Substitutions in a nanobody directed at a limonene-1,2-epoxide hydrolase domain

The target is a limonene-1,2-epoxide hydrolase domain-containing protein from Novosphingobium sp. PC22D: MKPPDERVALVEAFCEAWSGPDWERIEALLAAEILYLNGPLPPLRGHAAVMNYLQSAGPFDAVRWDILHIARRGDTVLTERVDRMWMDGRTVALPIMGAFRLENGLIAEWRDYFDLASYRAQQTAVD

The starting nanobody, numbered sequentially along its chain, is: QVQLVESGGGLVQPGGSLRLSCAASGINFEFSRVGWYRQAPGKQRELVARSKPDGNIIYADSVKGRFTISRDNDKSTVYLQMNSLKPEDTAVYYCNIYYVDASRGELEKSWGQGTQVTVSS

Predicted complex (target, then binder):
């Protein structure tokens, strides 16, 4: 049995904090100079800019990020996940490949890759 | 298994100084966010100061320039140096730690039992 992988556990804790979302736990795991790449959108730099952006996406009825697979090489943790959001009676289930570079026990870089057209189509779908 | 023990509180006159300590055990302190909160009678608990593993520090506006948070990773201890104390600083002070529980993949939050600081003439 291998010891628990602390870097993997950090990214698992980050994804779990989105169940809520729990903004205090989310902010606690982000580095001061975090670089956030949200798919094809312009990158954001800095803890305040990233937190303001994330919080502007709500309000949510519920959020859950489901990790399908997770792996690590060096300081980078890779996830295959589905980010689920419930909002105004709409449901979004967005497949994402994510890459998280860790430094000093914090997320220093966060890069998500997903199909923006699929996301937009789900946002306009009527259940 | 995680334990936080605060010390250093007491009664001081306005303008005085105190140094609070919080010793942690049962966690990977070096990679934890550590902080101090306070709660005055009849008020909500509020952040005083916090320190992240990368050295990023935040202070409440009401204590900037008077209080200094610091950490000693070798001793697993976080400190709060409190200078120029005012009656408004009277409260129970709690240390607080966020840490990753690697076996559960969760960010856990732990509090100390609190230490009383009273600033009175």
């Amino acid at each position: 049995m291998k010891p628990p992988d602390e870097r993997v556990a950090l990214v698992e804790a980050f994804c779990e904090a989105w169940s809520g979302p729990d903004w205090e736990r989310i902010e606690a795991l982000l580095a001061a100079e975090i670089l956030y790449l949200n798919g094809p959108l312009p990158p954001l730099r800095g803890h305040a800019a990233v937190m303001n952006y994330l919080q502007s996406a709500g309000p949510f009825d519920a959020v859950r990020w489901d990790i399908l697979h997770i792996a690590r090489r060096g300081d980078t943790v890779l996830t295959e996940r589905v980010d689920r959001m419930w909002m105004d009676g709409r449901t979004v289930a967005l497949p994402i490949m994510g890459a998280f570079r860790l430094e000093n026990g914090l997320i220093a870089e966060w890069r998500d890759y997903f199909d923006l057209a699929s996301y937009r189509a789900q946002q306009t779908a009527v259940d | 298994q995680v334990q936080l023990v605060e010390s250093g509180g007491g009664l001081v006159q306005p303008g005085g100084s105190l140094r609070l300590s919080c010793a942690a055990s049962g966690i990977n302190f070096e990679f934890s966010r550590v902080g101090w909160y306070r709660q005055a009678p009849g008020k909500q608990r509020e952040l005083v100061a916090r320190s992240k593993p990368d050295g990023n520090i935040i202070y409440a506006d009401s204590v900037k320039g008077r209080f200094t948070i610091s950490r000693d990773n070798d001793k697993s201890t976080v400190y709060l140096q409190m200078n120029s104390l005012k009656p408004e600083d009277t409260a129970v002070y709690y240390c607080n730690i966020y840490y990753v529980d690697a076996s559960r993949g969760e960010l856990e939050k732990s509090w100390g039992q609190g230490t009383q600081v009273t600033v009175s003439s």

The site on the target comprises a helix bearing E6, A9, L10 and A13, a second helix bearing E24, R25, E27, A28 and L29, and a neighbouring patch around A32, N104 and L106. All structures and outcomes here are computer predictions, with nothing measured in a laboratory. Substitutions always refer to the nanobody, and each step modifies the running best, initially the starting sequence.

The first step is N28S+R50F+D54E. In the starting model, N28 in CDR1 hydrogen-bonds to target E6. In CDR2, R50 forms a salt bridge with target E27, and D54 hydrogen-bonds to the backbone of target A32 while resting against target L106. Predicted binding worsens sharply, and the nanobody cannot be placed reliably. Phenylalanine cannot keep the salt bridge, but the combination obscures each substitution's share.

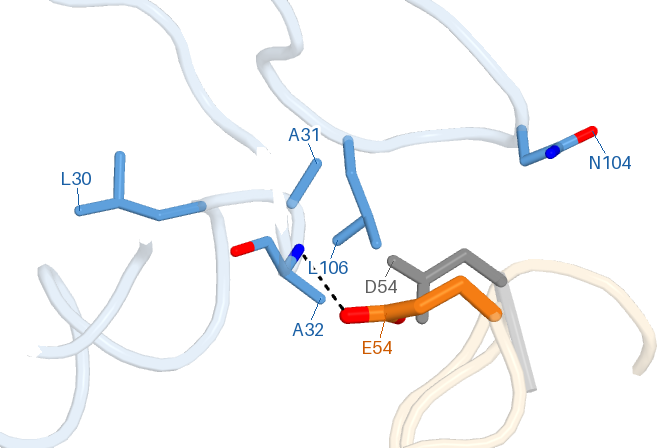
D54E near target A31, A32 and L106, with the old side chain in gray, the new one in orange and target residues in blue. In every panel, a dashed line is a polar contact in that particular model; the text counts only contacts that most of the models share.

Next comes N28V+G105Y+L107A. Besides N28, this alters two CDR3 residues: G105, which shares a backbone hydrogen bond with target A13, and L107, which lies against target R25 and L29 and bonds to R25 through its backbone. Computed binding comes out far weaker than for the running best, with no dependable arrangement. A lost polar group, added bulk and reduced hydrophobic contact are all plausible causes.

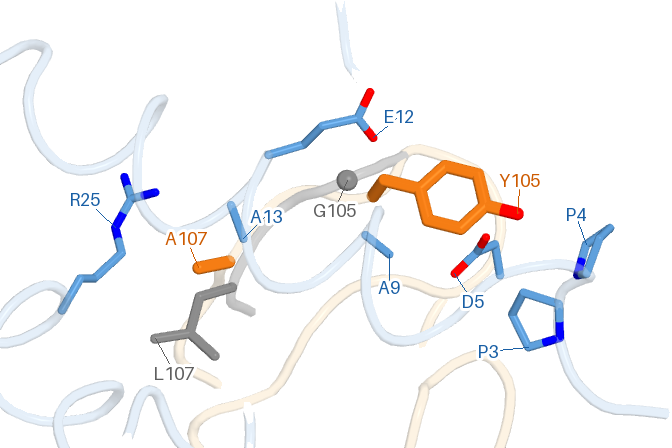
G105Y and L107A with target A9, E12, A13 and R25.

The third step tests D54E alone, at the contact with target A32 and L106. This sequence is predicted to bind much more loosely, and its position is uncertain. Glutamate keeps the charge but adds a methylene group, which suggests that reach matters here.

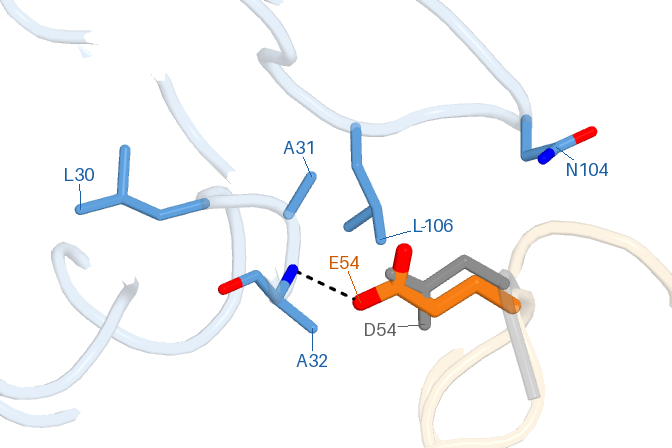
D54E beside target L30, A31, A32 and L106.

Y98R+A102V+G105P lies entirely in CDR3. Y98 hydrogen-bonds to target E24 and leans on E24 and R25, A102 touches target P4, and G105 pairs with the backbone of target A13. Modelled binding deteriorates greatly, leaving no trustworthy complex. Proline may distort the loop, or arginine may be repelled by target R25, but neither effect is isolated.

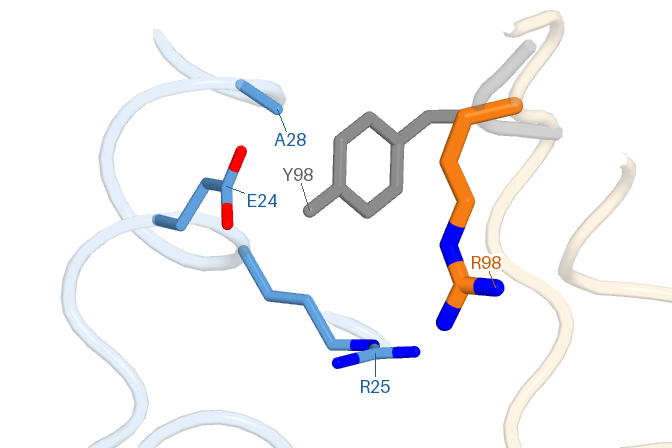
Y98R, overlaid on the earlier pose, with target E24, R25 and A28.

D54N+A102V+G105W changes the residues meeting target A32 and L106, P4, and A13, respectively. Expected binding falls far below that of the running best, and no clear placement emerges. Asparagine removes a charge and tryptophan adds a large ring close to the helix, either of which could contribute.

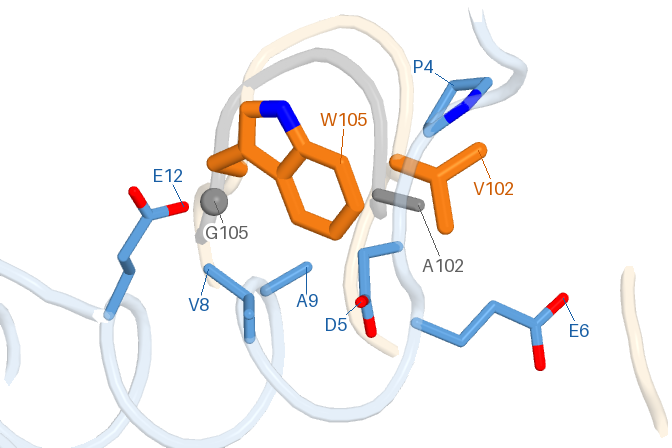
G105W and A102V, overlaid on the earlier pose, with target P4, E6, A9 and E12.

The sixth step, D54S+Y98N+A102T, puts small polar residues at the contacts with target A32 and L106, E24 and R25, and P4. The variant is predicted to hold the target much more loosely, in no well-defined orientation. Serine may be too short to reach the A32 backbone, although its effect cannot be separated from the others.

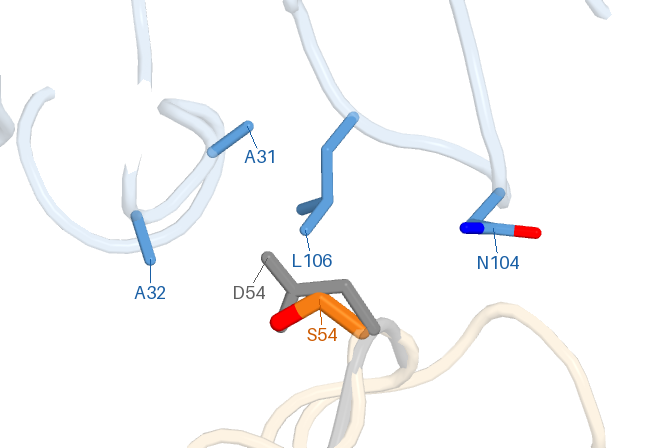
D54S, overlaid on the earlier pose, with target A31, A32 and L106.

D54V places a branched hydrocarbon where aspartate meets target A32 and L106. Predicted binding worsens greatly, and the model again finds no convincing complex. Valine could suit a leucine neighbour but offers no side-chain hydrogen bond. Together with D54E, this suggests that both polarity and length matter.

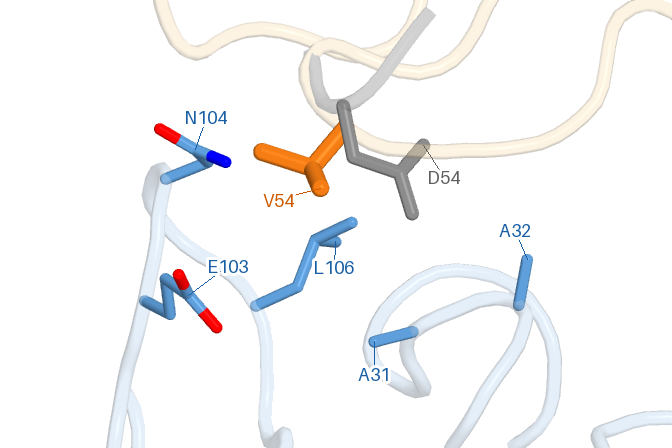
D54V, overlaid on the earlier pose, with target A32, N104 and L106.

R50D+G105Y+L107Q alters the salt bridge to target E27 and the CDR3 contacts with target A13, R25 and L29. Computed binding is far weaker than for the running best, with the geometry unresolved. Aspartate would face a like charge and glutamine would bring polarity to a hydrophobic contact, so several explanations fit.

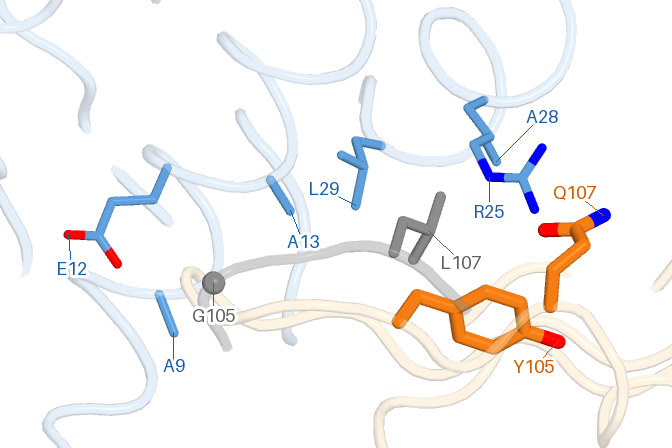
L107Q and G105Y, overlaid on the earlier pose, with target A13, R25 and L29.

The ninth step, Y98L, replaces the ring that lies on target E24 and R25 and hydrogen-bonds to E24. The sequence is predicted to bind more tightly and becomes the running best. L98 only grazes target A28, but its neighbours rearrange. Nanobody R33 gives up its salt bridge to target E27 and bonds to the backbone of target A28 and G105, while R50 gains a salt bridge to target E24 and F31 leaves target G105. A smaller nonpolar side chain may let these surfaces settle together better.

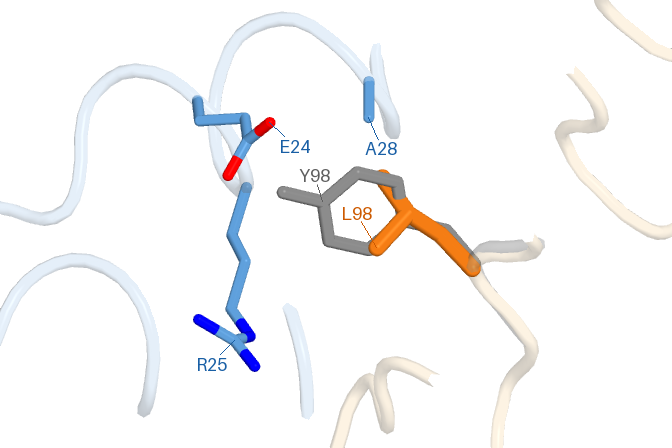
Y98L with target E24, R25 and A28.

D54E is then tried on the Y98L background, where aspartate still contacts target A32 and L106. Modelled binding worsens sharply. E54 keeps both contacts and also touches target A31, but nanobody N56 loses its contact with target A32. The longer side chain may preserve its hydrogen bond only by displacing the CDR2 loop.

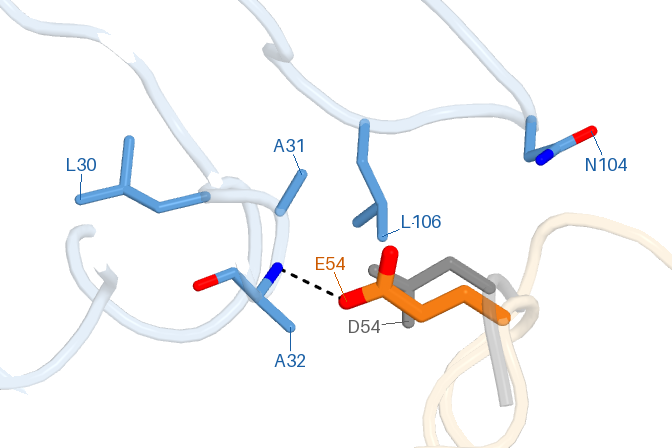
D54E with target A31, A32 and L106.

G105L adds a side chain to the glycine whose backbone bonds to target A13. Predicted binding comes out far weaker than for the running best. L105 rests on target E12, and the backbone bond is gone. A close approach to this helix probably needs glycine's small size or flexibility, which would also fit the combinations containing tyrosine, proline and tryptophan here.

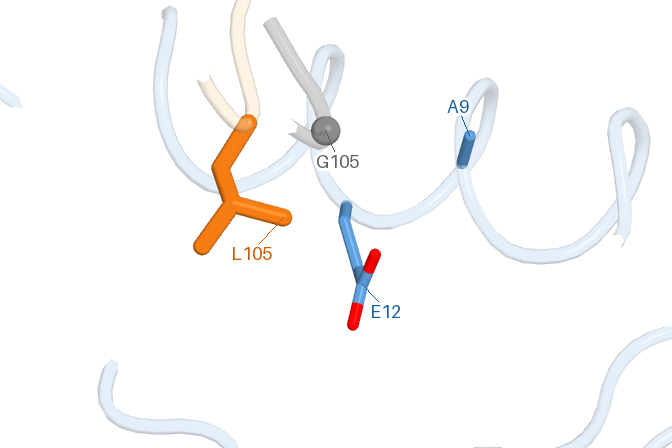
G105L beside target A9 and E12.

The twelfth step, F31L, changes a CDR1 residue lying against target N104. The variant is expected to bind more tightly and replaces the running best. L31 touches the same residue, so the contacts do not explain the gain.

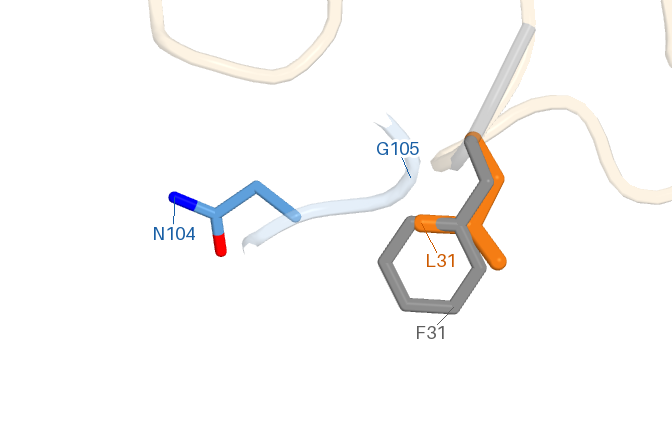
F31L with target N104 and G105.

R33I+A102V+E108I follows. In the running best, R33 in CDR1 bonds to the backbone of target A28 and G105 and lies on target A28 and L29. A102 touches target P4 and E6, and E108 in CDR3 only brushes target R25. Predicted binding improves, and all three substitutions are carried forward. I33 sits on target A28, V102 extends its contact to target A9, and I108 has no persistent partner.

Elsewhere, nanobody N28 regains its bond to target E6, and K52 adds a bond to the backbone of target A28 and a contact with target L106. Nanobody Y37 and R50 lose their links to target E24, and K109 no longer rests on target R25. Better nonpolar fit may outweigh these losses, but no single substitution can be credited. The result does show that A102V, present in two earlier rejected combinations, can be accommodated.

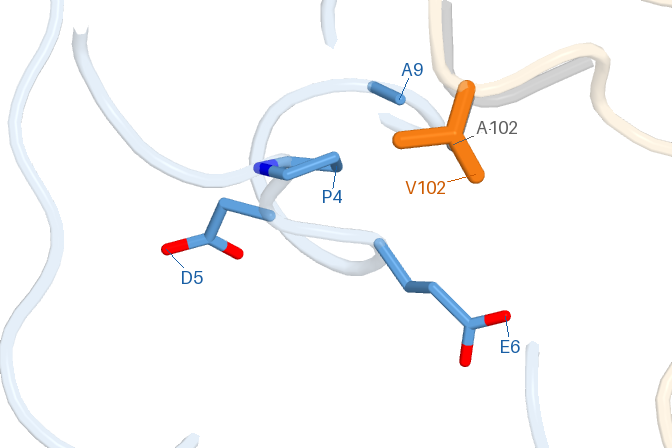
A102V with target P4, E6 and A9.

R50T replaces the arginine paired with target E27. Computed binding comes out weaker than for the running best. T50 makes no lasting contact, probably because it lacks both the reach and the positive charge for that glutamate. The earlier phenylalanine and aspartate variants are consistent with this reading.

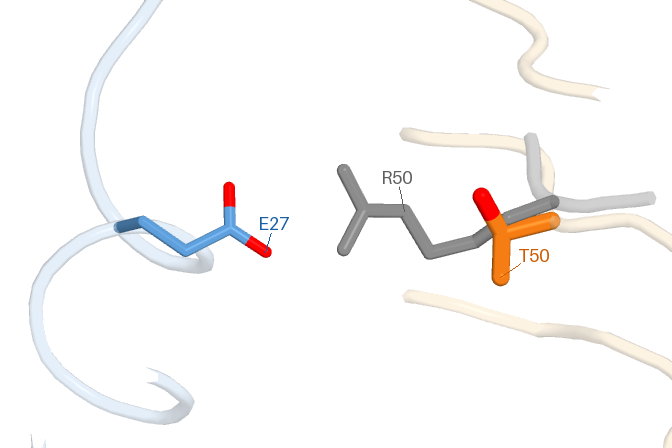
R50T and target E27.

V100F enlarges the CDR3 residue nestled against target A9 and L10. The sequence is predicted to bind much more loosely, and no reliable complex forms in the model. The space against this helix may admit valine but not an aromatic ring.

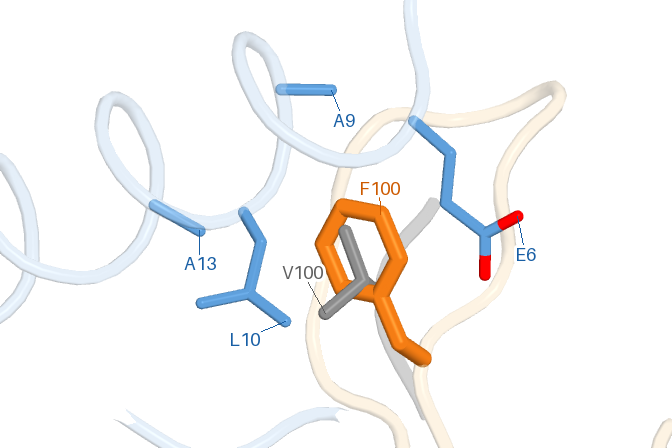
V100F with target E6, A9, L10 and A13.

The best design overall carries F31L+R33I+Y98L+A102V+E108I. Its predicted binding is far better than that of the starting nanobody, and its interface is modelled with confidence: QVQLVESGGGLVQPGGSLRLSCAASGINFELSIVGWYRQAPGKQRELVARSKPDGNIIYADSVKGRFTISRDNDKSTVYLQMNSLKPEDTAVYYCNILYVDVSRGELIKSWGQGTQVTVSS

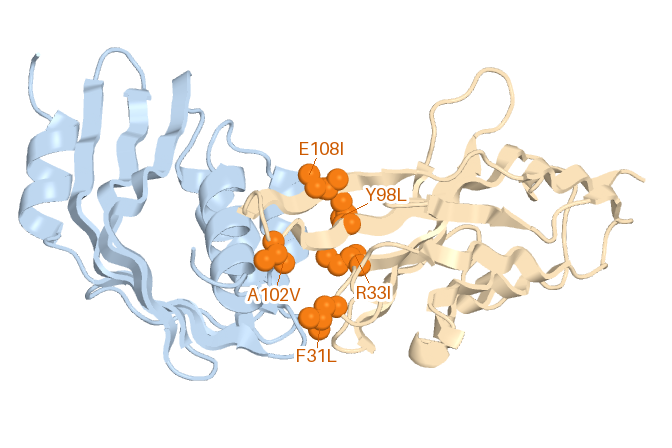
The whole final complex, with the target in pale blue, the nanobody in pale orange and side chains that differ from the start as orange spheres.

For this target, the predictions favor compact nonpolar side chains against the helices and precisely placed polar groups around them. Nanobody V100 and V102 cover target P4, A9 and L10, I33 covers target A28, and L107 lies on target R25 and L29, although positions 33, 102 and 107 are never varied alone. Leucine is preferred to the original aromatic residues at nanobody positions 31 and 98.

The acidic face of the second helix suits long, positive side chains, with nanobody R50 and K52 meeting target E27 and K109 meeting target E24. Of these, only R50 is tested. The clearest preferences are for aspartate at nanobody position 54, bonded to the backbone of target A32, and glycine at position 105, close against target A13. The predictions argue against lengthening D54 or making it nonpolar, adding bulk at positions 100 or 105, and removing the positive charge at position 50.